# Mutating a nanobody against an anti-sigma factor antagonist

The target is an anti-sigma factor antagonist from Eubacteriales.

Target sequence: MVYEVANGVLIYYLPEELDHYAADMLKRKTAHVFDEEEIRYLIFDFSKTQFMDSSGIGLITGRFRMVHDKGGCVYAVHVNETIDRILLMSGIYRILKKMDSLDAIKKEMVKGGYYE

Starting nanobody, numbered sequentially along the chain: QVQLVETGGGLVQTGGSLRLSCKASGRTSDLLYMGWFRQAPGKERDFVAKINVVFGFTTYADSVKGRFTISRDNASNMVYLLMNNLKPEDTAVYYCAAERIGGSGDFGPGDIDYWGQGTQVTVSS

Structure prediction before any mutation:
Amino acid sequence: MVYEVANGVLIYYLPEELDHYAADMLKRKTAHVFDEEEIRYLIFDFSKTQFMDSSGIGLITGRFRMVHDKGGCVYAVHVNETIDRILLMSGIYRILKKMDSLDAIKKEMVKGGYYE
Amino acid sequence: QVQLVETGGGLVQTGGSLRLSCKASGRTSDLLYMGWFRQAPGKERDFVAKINVVFGFTTYADSVKGRFTISRDNASNMVYLLMNNLKPEDTAVYYCAAERIGGSGDFGPGDIDYWGQGTQVTVSS
Repeated sequence: MVYEVANGVLIYYLPEELDHYAADMLKRKTAHVFDEEEIRYLIFDFSKTQFMDSSGIGLITGRFRMVHDKGGCVYAVHVNETIDRILLMSGIYRILKKMDSLDAIKKEMVKGGYYE
Repeated sequence: QVQLVETGGGLVQTGGSLRLSCKASGRTSDLLYMGWFRQAPGKERDFVAKINVVFGFTTYADSVKGRFTISRDNASNMVYLLMNNLKPEDTAVYYCAAERIGGSGDFGPGDIDYWGQGTQVTVSS
């Protein structure tokens, strides 16, 4: 499973290597989601991810732009030390909020008015 | 280590309803999916339903859509399967199943990290 979507929430379950091929595949598979549903919360789950290049950064920034005008929030979870360093050096934490767990994200979303 | 315990199985007539319960205990914070499989005599364990235990997103096998509802208790590690309009072909042993964070997420039999002991559901004509 590469993503889940429901009730304005989109979760990317990122692969072991988030390279150009993987980023392009994720973009193609989820393009229709943004036409069919107003996405207010984006979650990037790095639990399987051991490597990421600039294509991964492009995926995140591109998807942020798709939800930003709607006041959407973008989260990262299960970020290991290697990926954390890449995200930090890219400056992406200005638009991407790192969270300790999926439960922590859910709690923050509920405080922001999310109802499931 | 996670333990799954099913309850609520039994004998019911065609058109009837049952509610299965699954209690998860142990290190449940690592779970992403819980759900149900069923196994009729001489058959493989077949997917029935799954729920994302954080966000509540549900998925159903085509054979049970519109008749079965999977849900989660917001206060505990309980997952339920409400089975309505039961048919003789629903007769099986029903297994609670769980998949951890970081798995494939496909919730196939080979993806399951923890299995319950199973509970018998029998639907009579």

Every structure and every verdict on binding here comes from computation, and none from experiment.

## Proline in place of Gly105

The first mutant puts proline in place of Gly105 in the nanobody's CDR3, and it is predicted to bind far worse than the starting design. The glycine only grazes the target's Met1, and with proline the model finds no convincing way to dock the two proteins. Proline restricts the backbone, which may be awkward for this version of the loop. Glycine stays.

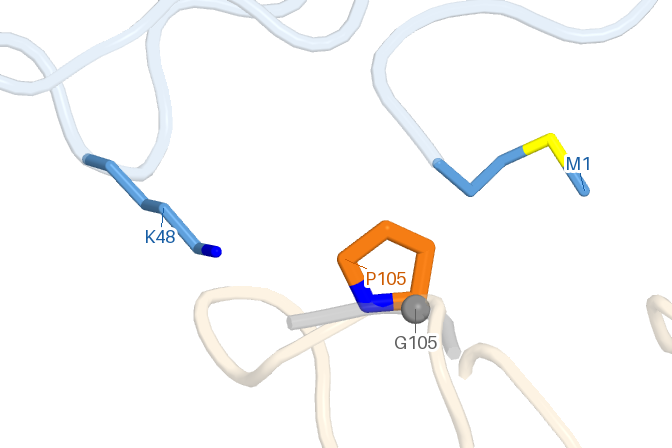
Proline in place of Gly105 near target Met1 and Lys48, with the old side chain in gray, the new one in orange and the target's residues in blue. Each close-up shows one of several predicted models, with close polar atoms joined by dashes; the discussion ignores those that don't recur across predictions.

## Lysine in place of Tyr33

With lysine in place of Tyr33 in CDR1, predicted binding is worse. The tyrosine rests against the target's Glu4 and hydrogen bonds to it. A positive charge might seem a natural partner for glutamate, but this mutant has no reliable binding pose. A flexible chain may be a poor substitute for a ring that both packs and bonds, and the mutation is dropped.

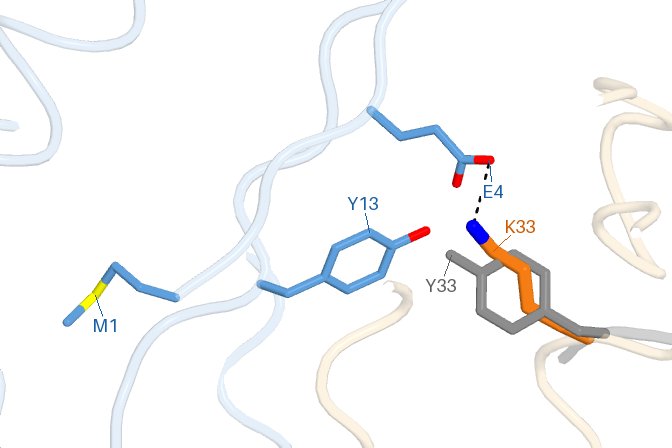
Lysine in place of Tyr33, with target Met1, Glu4 and Tyr13.

## Serine in place of Gly103

Serine in place of Gly103 in CDR3 gives a mutant that is predicted to bind far worse. The glycine makes only glancing contact with the target's Lys48, yet the serine version cannot be placed on the target with confidence. The contacts don't explain so large a drop. The starting design remains the best so far.

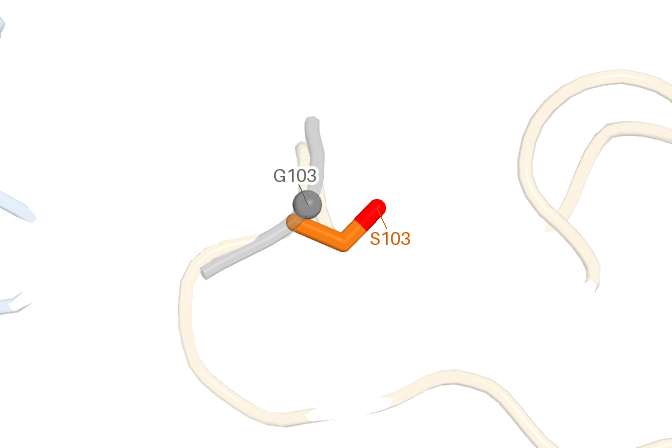
Serine in place of Gly103, with no target residue close enough to draw.

## Histidine in place of Tyr33, glutamine in place of Asn52, proline in place of Gly105

This mutant combines histidine in place of Tyr33 in CDR1, glutamine in place of Asn52 in CDR2 and proline in place of Gly105 in CDR3. It is predicted to bind better.

His33, another ring with a polar edge, keeps both the packing and the hydrogen bond to the target's Glu4. Gln52 gives up the asparagine's hydrogen bonds to target Glu4 and Tyr13 and simply leans on Glu4. Pro105 lies against target Met1 and Tyr13, where glycine only brushed Met1.

Elsewhere, the nanobody's Val54 gains packing against target Asp103 and Lys106, and its Phe55 reaches target Tyr115, while its Ser104 loses a backbone hydrogen bond with target Met1. Closer packing may outweigh the lost bonds, though no single mutation can take the credit. The proline that hurt on its own is tolerated in this company, and all three mutations carry forward in the best design so far.

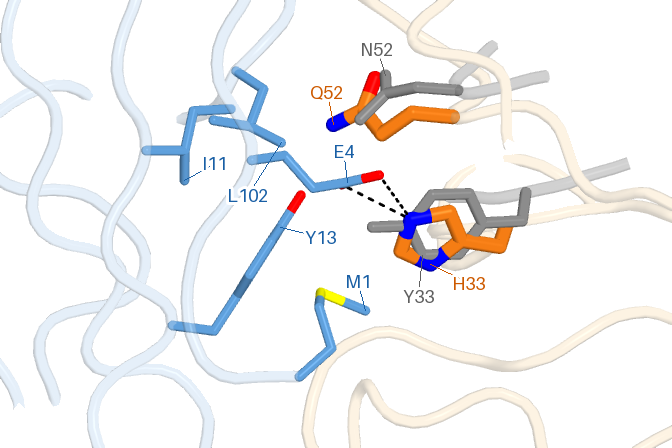
Histidine in place of Tyr33 and glutamine in place of Asn52, with target Met1, Glu4, Ile11, Tyr13 and Leu102.

## Glutamate in place of Gly110

Glutamate in place of Gly110 in CDR3 leaves predicted binding about the same. Neither residue makes lasting contact with the target, so the new charge probably has little to act on. The mutation is not kept.

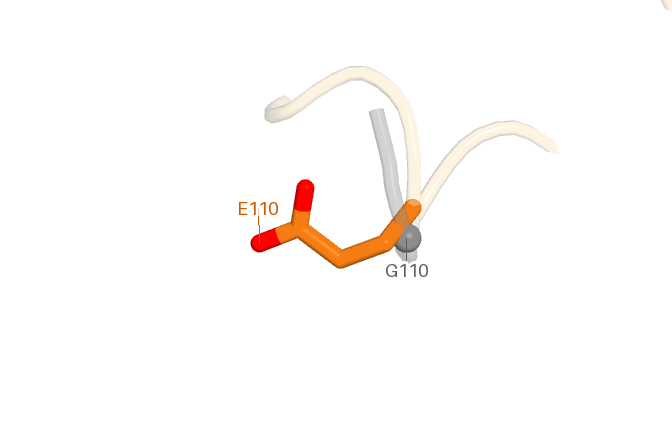
Glutamate in place of Gly110, with no target residue within drawing range.

## Valine in place of Leu32, proline in place of Ile101, aspartate in place of Gly102

Here the nanobody takes valine in place of Leu32 in CDR1, along with proline in place of Ile101 and aspartate in place of Gly102 in CDR3. The mutant is predicted to bind far worse than the best design so far.

All three original residues touch the target: Leu32 sits against Tyr13, Ile101 against His78, and the backbone of Gly102 hydrogen bonds to Ser47. The mutant has no dependable pose. Shorter reach, a stiffer loop or the new charge could each be responsible, and all three mutations are discarded.

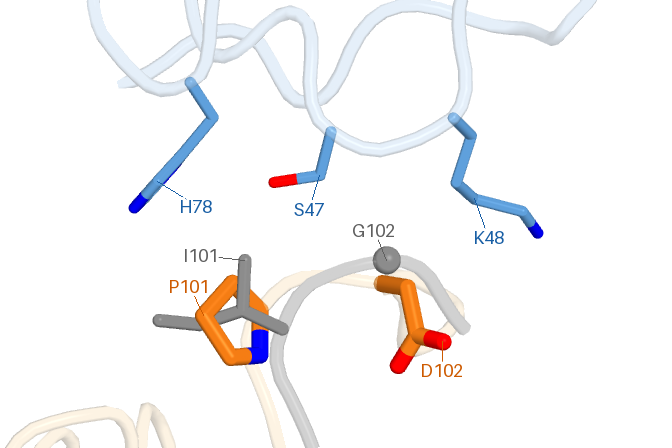
Proline in place of Ile101 and aspartate in place of Gly102, with target Ser47, Lys48 and His78.

## Leucine in place of Phe57

Predicted binding is far worse with leucine in place of Phe57 in CDR2. The phenyl ring covers the target's Glu4, Ala6, Val9 and Ile11, a largely nonpolar patch of strand surface. With leucine, no trustworthy complex emerges. Leucine is hydrophobic too, so the likely problem is the loss of a broad, flat face. Phe57 stays.

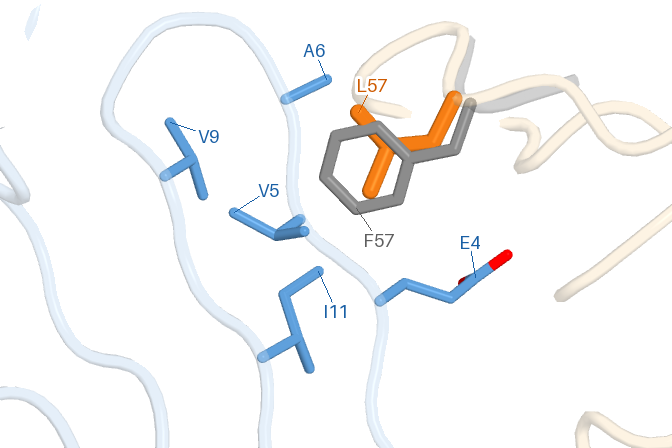
Leucine in place of Phe57, with target Glu4, Val5, Ala6, Val9 and Ile11.

## Glycine in place of Pro105

Putting glycine back in place of Pro105 makes little difference to predicted binding. The proline's packing against target Met1 and Tyr13 shrinks to a light touch on Met1, but the nanobody's Ser104 regains its backbone hydrogen bond with that methionine. The two effects may cancel.

This suggests that the earlier gain rests on His33, Gln52 or both, and does not need the proline. The best design so far is unchanged and keeps Pro105.

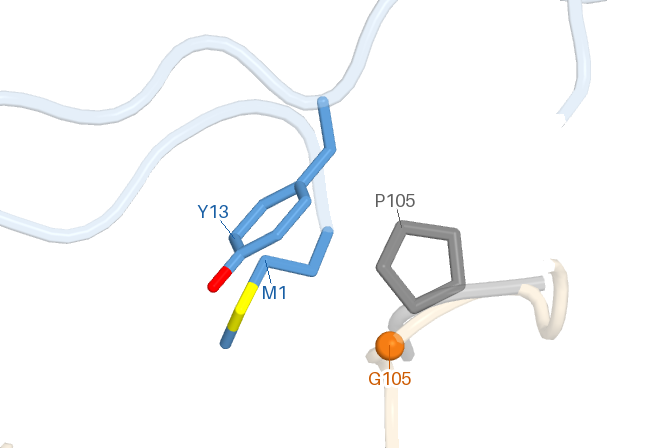
Glycine in place of Pro105, with target Met1 and Tyr13.

## Serine in place of Leu32, leucine in place of His33, threonine in place of Val54

The next mutant has serine in place of Leu32 and leucine in place of His33 in CDR1, plus threonine in place of Val54 in CDR2. It is predicted to bind far worse.

Before the change, Leu32 contacts target Tyr13 and His33 bonds to target Glu4. Val54 nestles against Leu102, Asp103 and Lys106 on a target helix, with a backbone hydrogen bond to Lys106. Afterward, the docking is too uncertain to read. Two nonpolar contact residues have become polar, and leucine's side chain cannot hydrogen bond to glutamate. Any of these could matter, and none of the mutations is kept.

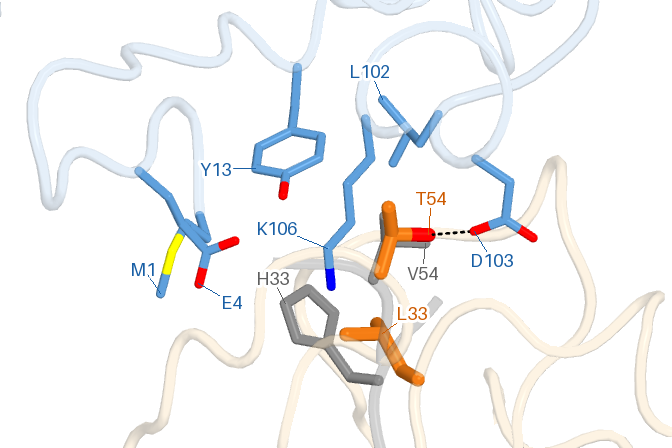
Threonine in place of Val54 and leucine in place of His33, with target Met1, Glu4, Tyr13, Leu102, Asp103 and Lys106.

## Tryptophan in place of Gly102

Tryptophan in place of Gly102 in CDR3 makes predicted binding far worse. The glycine lies close enough to the target's Ser47 to form a backbone hydrogen bond, whereas the mutant settles into no clear pose. There may be no room for a bulky side chain, or the loop may need glycine's flexibility. Gly102 is retained.

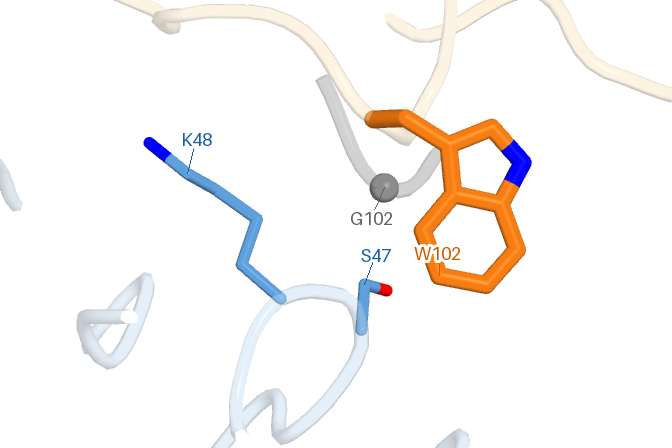
Tryptophan in place of Gly102, with target Ser47 and Lys48.

## Tryptophan in place of Phe57

With tryptophan in place of Phe57 in CDR2, the nanobody is predicted to bind about as well as before. The larger ring covers the same target residues, Glu4, Ala6, Val9 and Ile11, and adds a hydrogen bond to target Tyr115. The nanobody's Lys50 also gains a salt bridge with target Glu4, and its Asp106 packs against target Met1.

These extra contacts bring no clear benefit, so phenylalanine stays. Set beside the leucine result, this suggests that the position needs an aromatic ring.

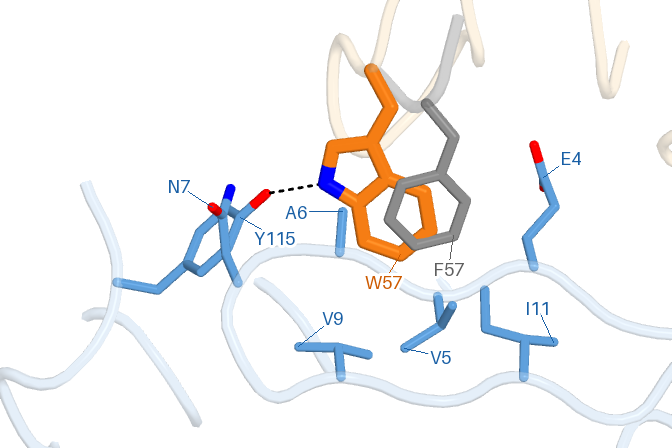
Tryptophan in place of Phe57, with target Glu4, Val5, Ala6, Asn7, Val9, Ile11 and Tyr115.

## Serine in place of Gly103, on the current design

Serine goes in place of Gly103 again, now alongside His33, Gln52 and Pro105, and the mutant is predicted to bind better. Serine only skims the target's Lys48, just as glycine does, so the contacts offer no explanation. The same mutation was very damaging in the starting design, which suggests that its effect depends on the surrounding residues, perhaps through loop shape. Ser103 joins the best design so far.

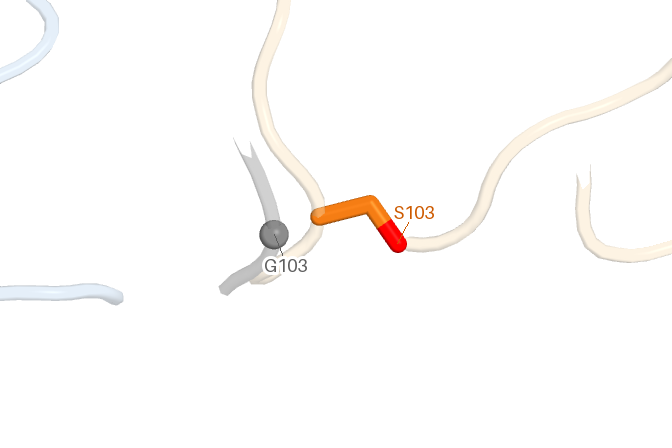
Serine in place of Gly103, with no target residue near enough to show.

## Glycine in place of Ser104

Next door in CDR3, glycine in place of Ser104 gives better predicted binding. The serine hardly reaches the target's Lys48, while the glycine forms a backbone hydrogen bond to it. Glycine can adopt backbone angles that other residues avoid, which may let the loop turn toward the lysine. Gly104 is carried forward.

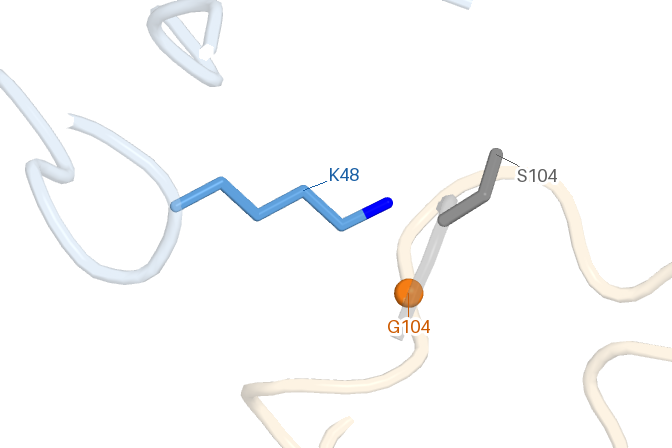
Glycine in place of Ser104, with target Lys48.

## Valine in place of Phe55

A mutant with valine in place of Phe55 in CDR2 is predicted to bind far worse. The phenylalanine is surrounded by the target's Val9, Ile43, Leu102, Ile105, Lys106, Met109 and Tyr115, and its backbone hydrogen bonds to Tyr115. Valine is probably too short to fill this mostly hydrophobic pocket between strands and helix, and the model can no longer place the nanobody reliably. Phe55 stays.

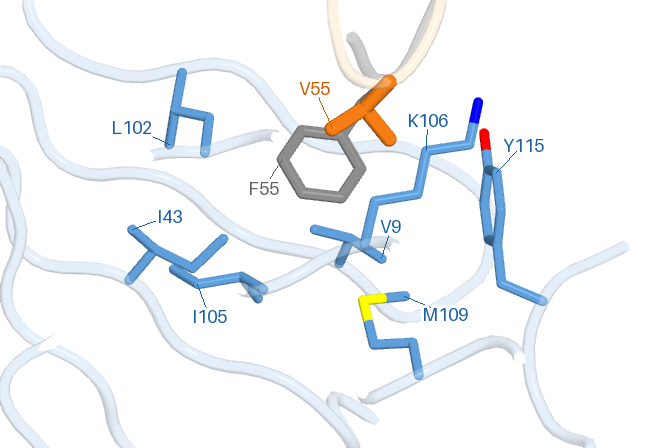
Valine in place of Phe55, laid onto the earlier design's pose, with target Val9, Ile43, Leu102, Ile105, Lys106, Met109 and Tyr115.

## Glutamate in place of Leu32, arginine in place of Gly102, leucine in place of Ser103

This mutant carries glutamate in place of Leu32 in CDR1, with arginine in place of Gly102 and leucine in place of Ser103 in CDR3. Its predicted binding is far worse.

In the best design so far, Leu32 rests on target Tyr13, while Gly102 and Ser103 just brush target Lys48. The mutant yields no credible complex. Glutamate puts a charge at a nonpolar contact, arginine brings a positive charge near a lysine, and leucine adds bulk to the loop. Their effects cannot be separated, and all are dropped.

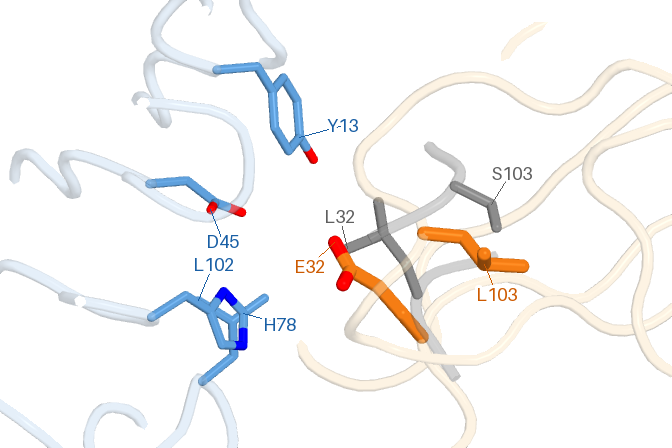
Glutamate in place of Leu32 and leucine in place of Ser103, with target Tyr13, Asp45, His78 and Leu102.

## Glutamate in place of Pro109

Predicted binding is essentially unchanged by glutamate in place of Pro109 in CDR3. Neither residue touches the target consistently, which probably explains the indifference. Pro109 stays.

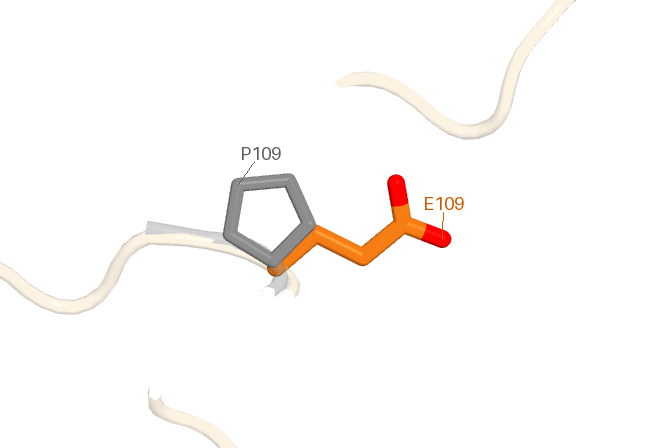
Glutamate in place of Pro109, with no target residue close enough to appear.

## The overall best design

The overall best design differs from the start at His33, Gln52, Ser103, Gly104 and Pro105. It is predicted to bind far better than the starting nanobody, and its interface is modelled with confidence.

Final sequence: QVQLVETGGGLVQTGGSLRLSCKASGRTSDLLHMGWFRQAPGKERDFVAKIQVVFGFTTYADSVKGRFTISRDNASNMVYLLMNNLKPEDTAVYYCAAERIGSGPDFGPGDIDYWGQGTQVTVSS

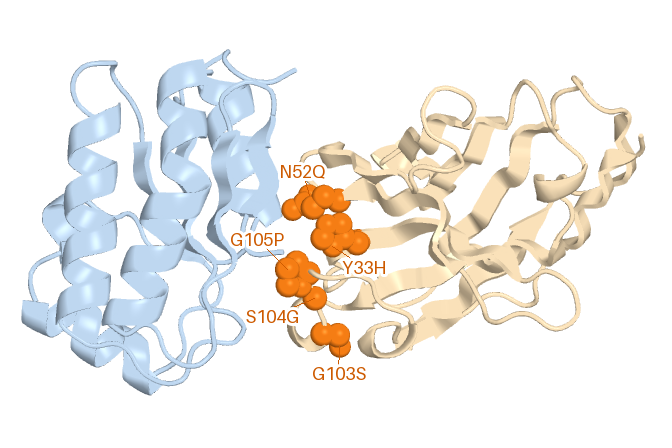
The whole final complex, with the target in pale blue, the nanobody in pale orange and the side chains that differ from the start as orange spheres.

## What this target wants from a binder

The predictions favor two aromatic anchors in CDR2. Phe55 fills the pocket that includes target Ile43, Leu102 and Met109, while phenylalanine or tryptophan at position 57 covers the strand surface around target Ala6, Val9 and Ile11. Smaller aliphatic replacements are best avoided at both.

At nanobody position 33, the favored side chain is a ring that can hydrogen bond to target Glu4: histidine, paired here with Gln52, or tyrosine. Lysine fares worse despite its complementary charge. The nanobody's Leu32, Val54 and Ile101 supply nonpolar packing against target Tyr13, the helix and His78, respectively. They look worth keeping, although they were only changed in combinations.

Where CDR3 passes target Ser47 and Lys48, the predictions favor small residues, namely Gly102, Ser103 and Gly104, and every mutant with bulk or charge at position 102 fares far worse. Positions 109 and 110 accept glutamate without benefit. Ser103 and Pro105 each hurt the starting design yet belong to the best one, so mutations in this loop need to be judged in the sequence that will carry them.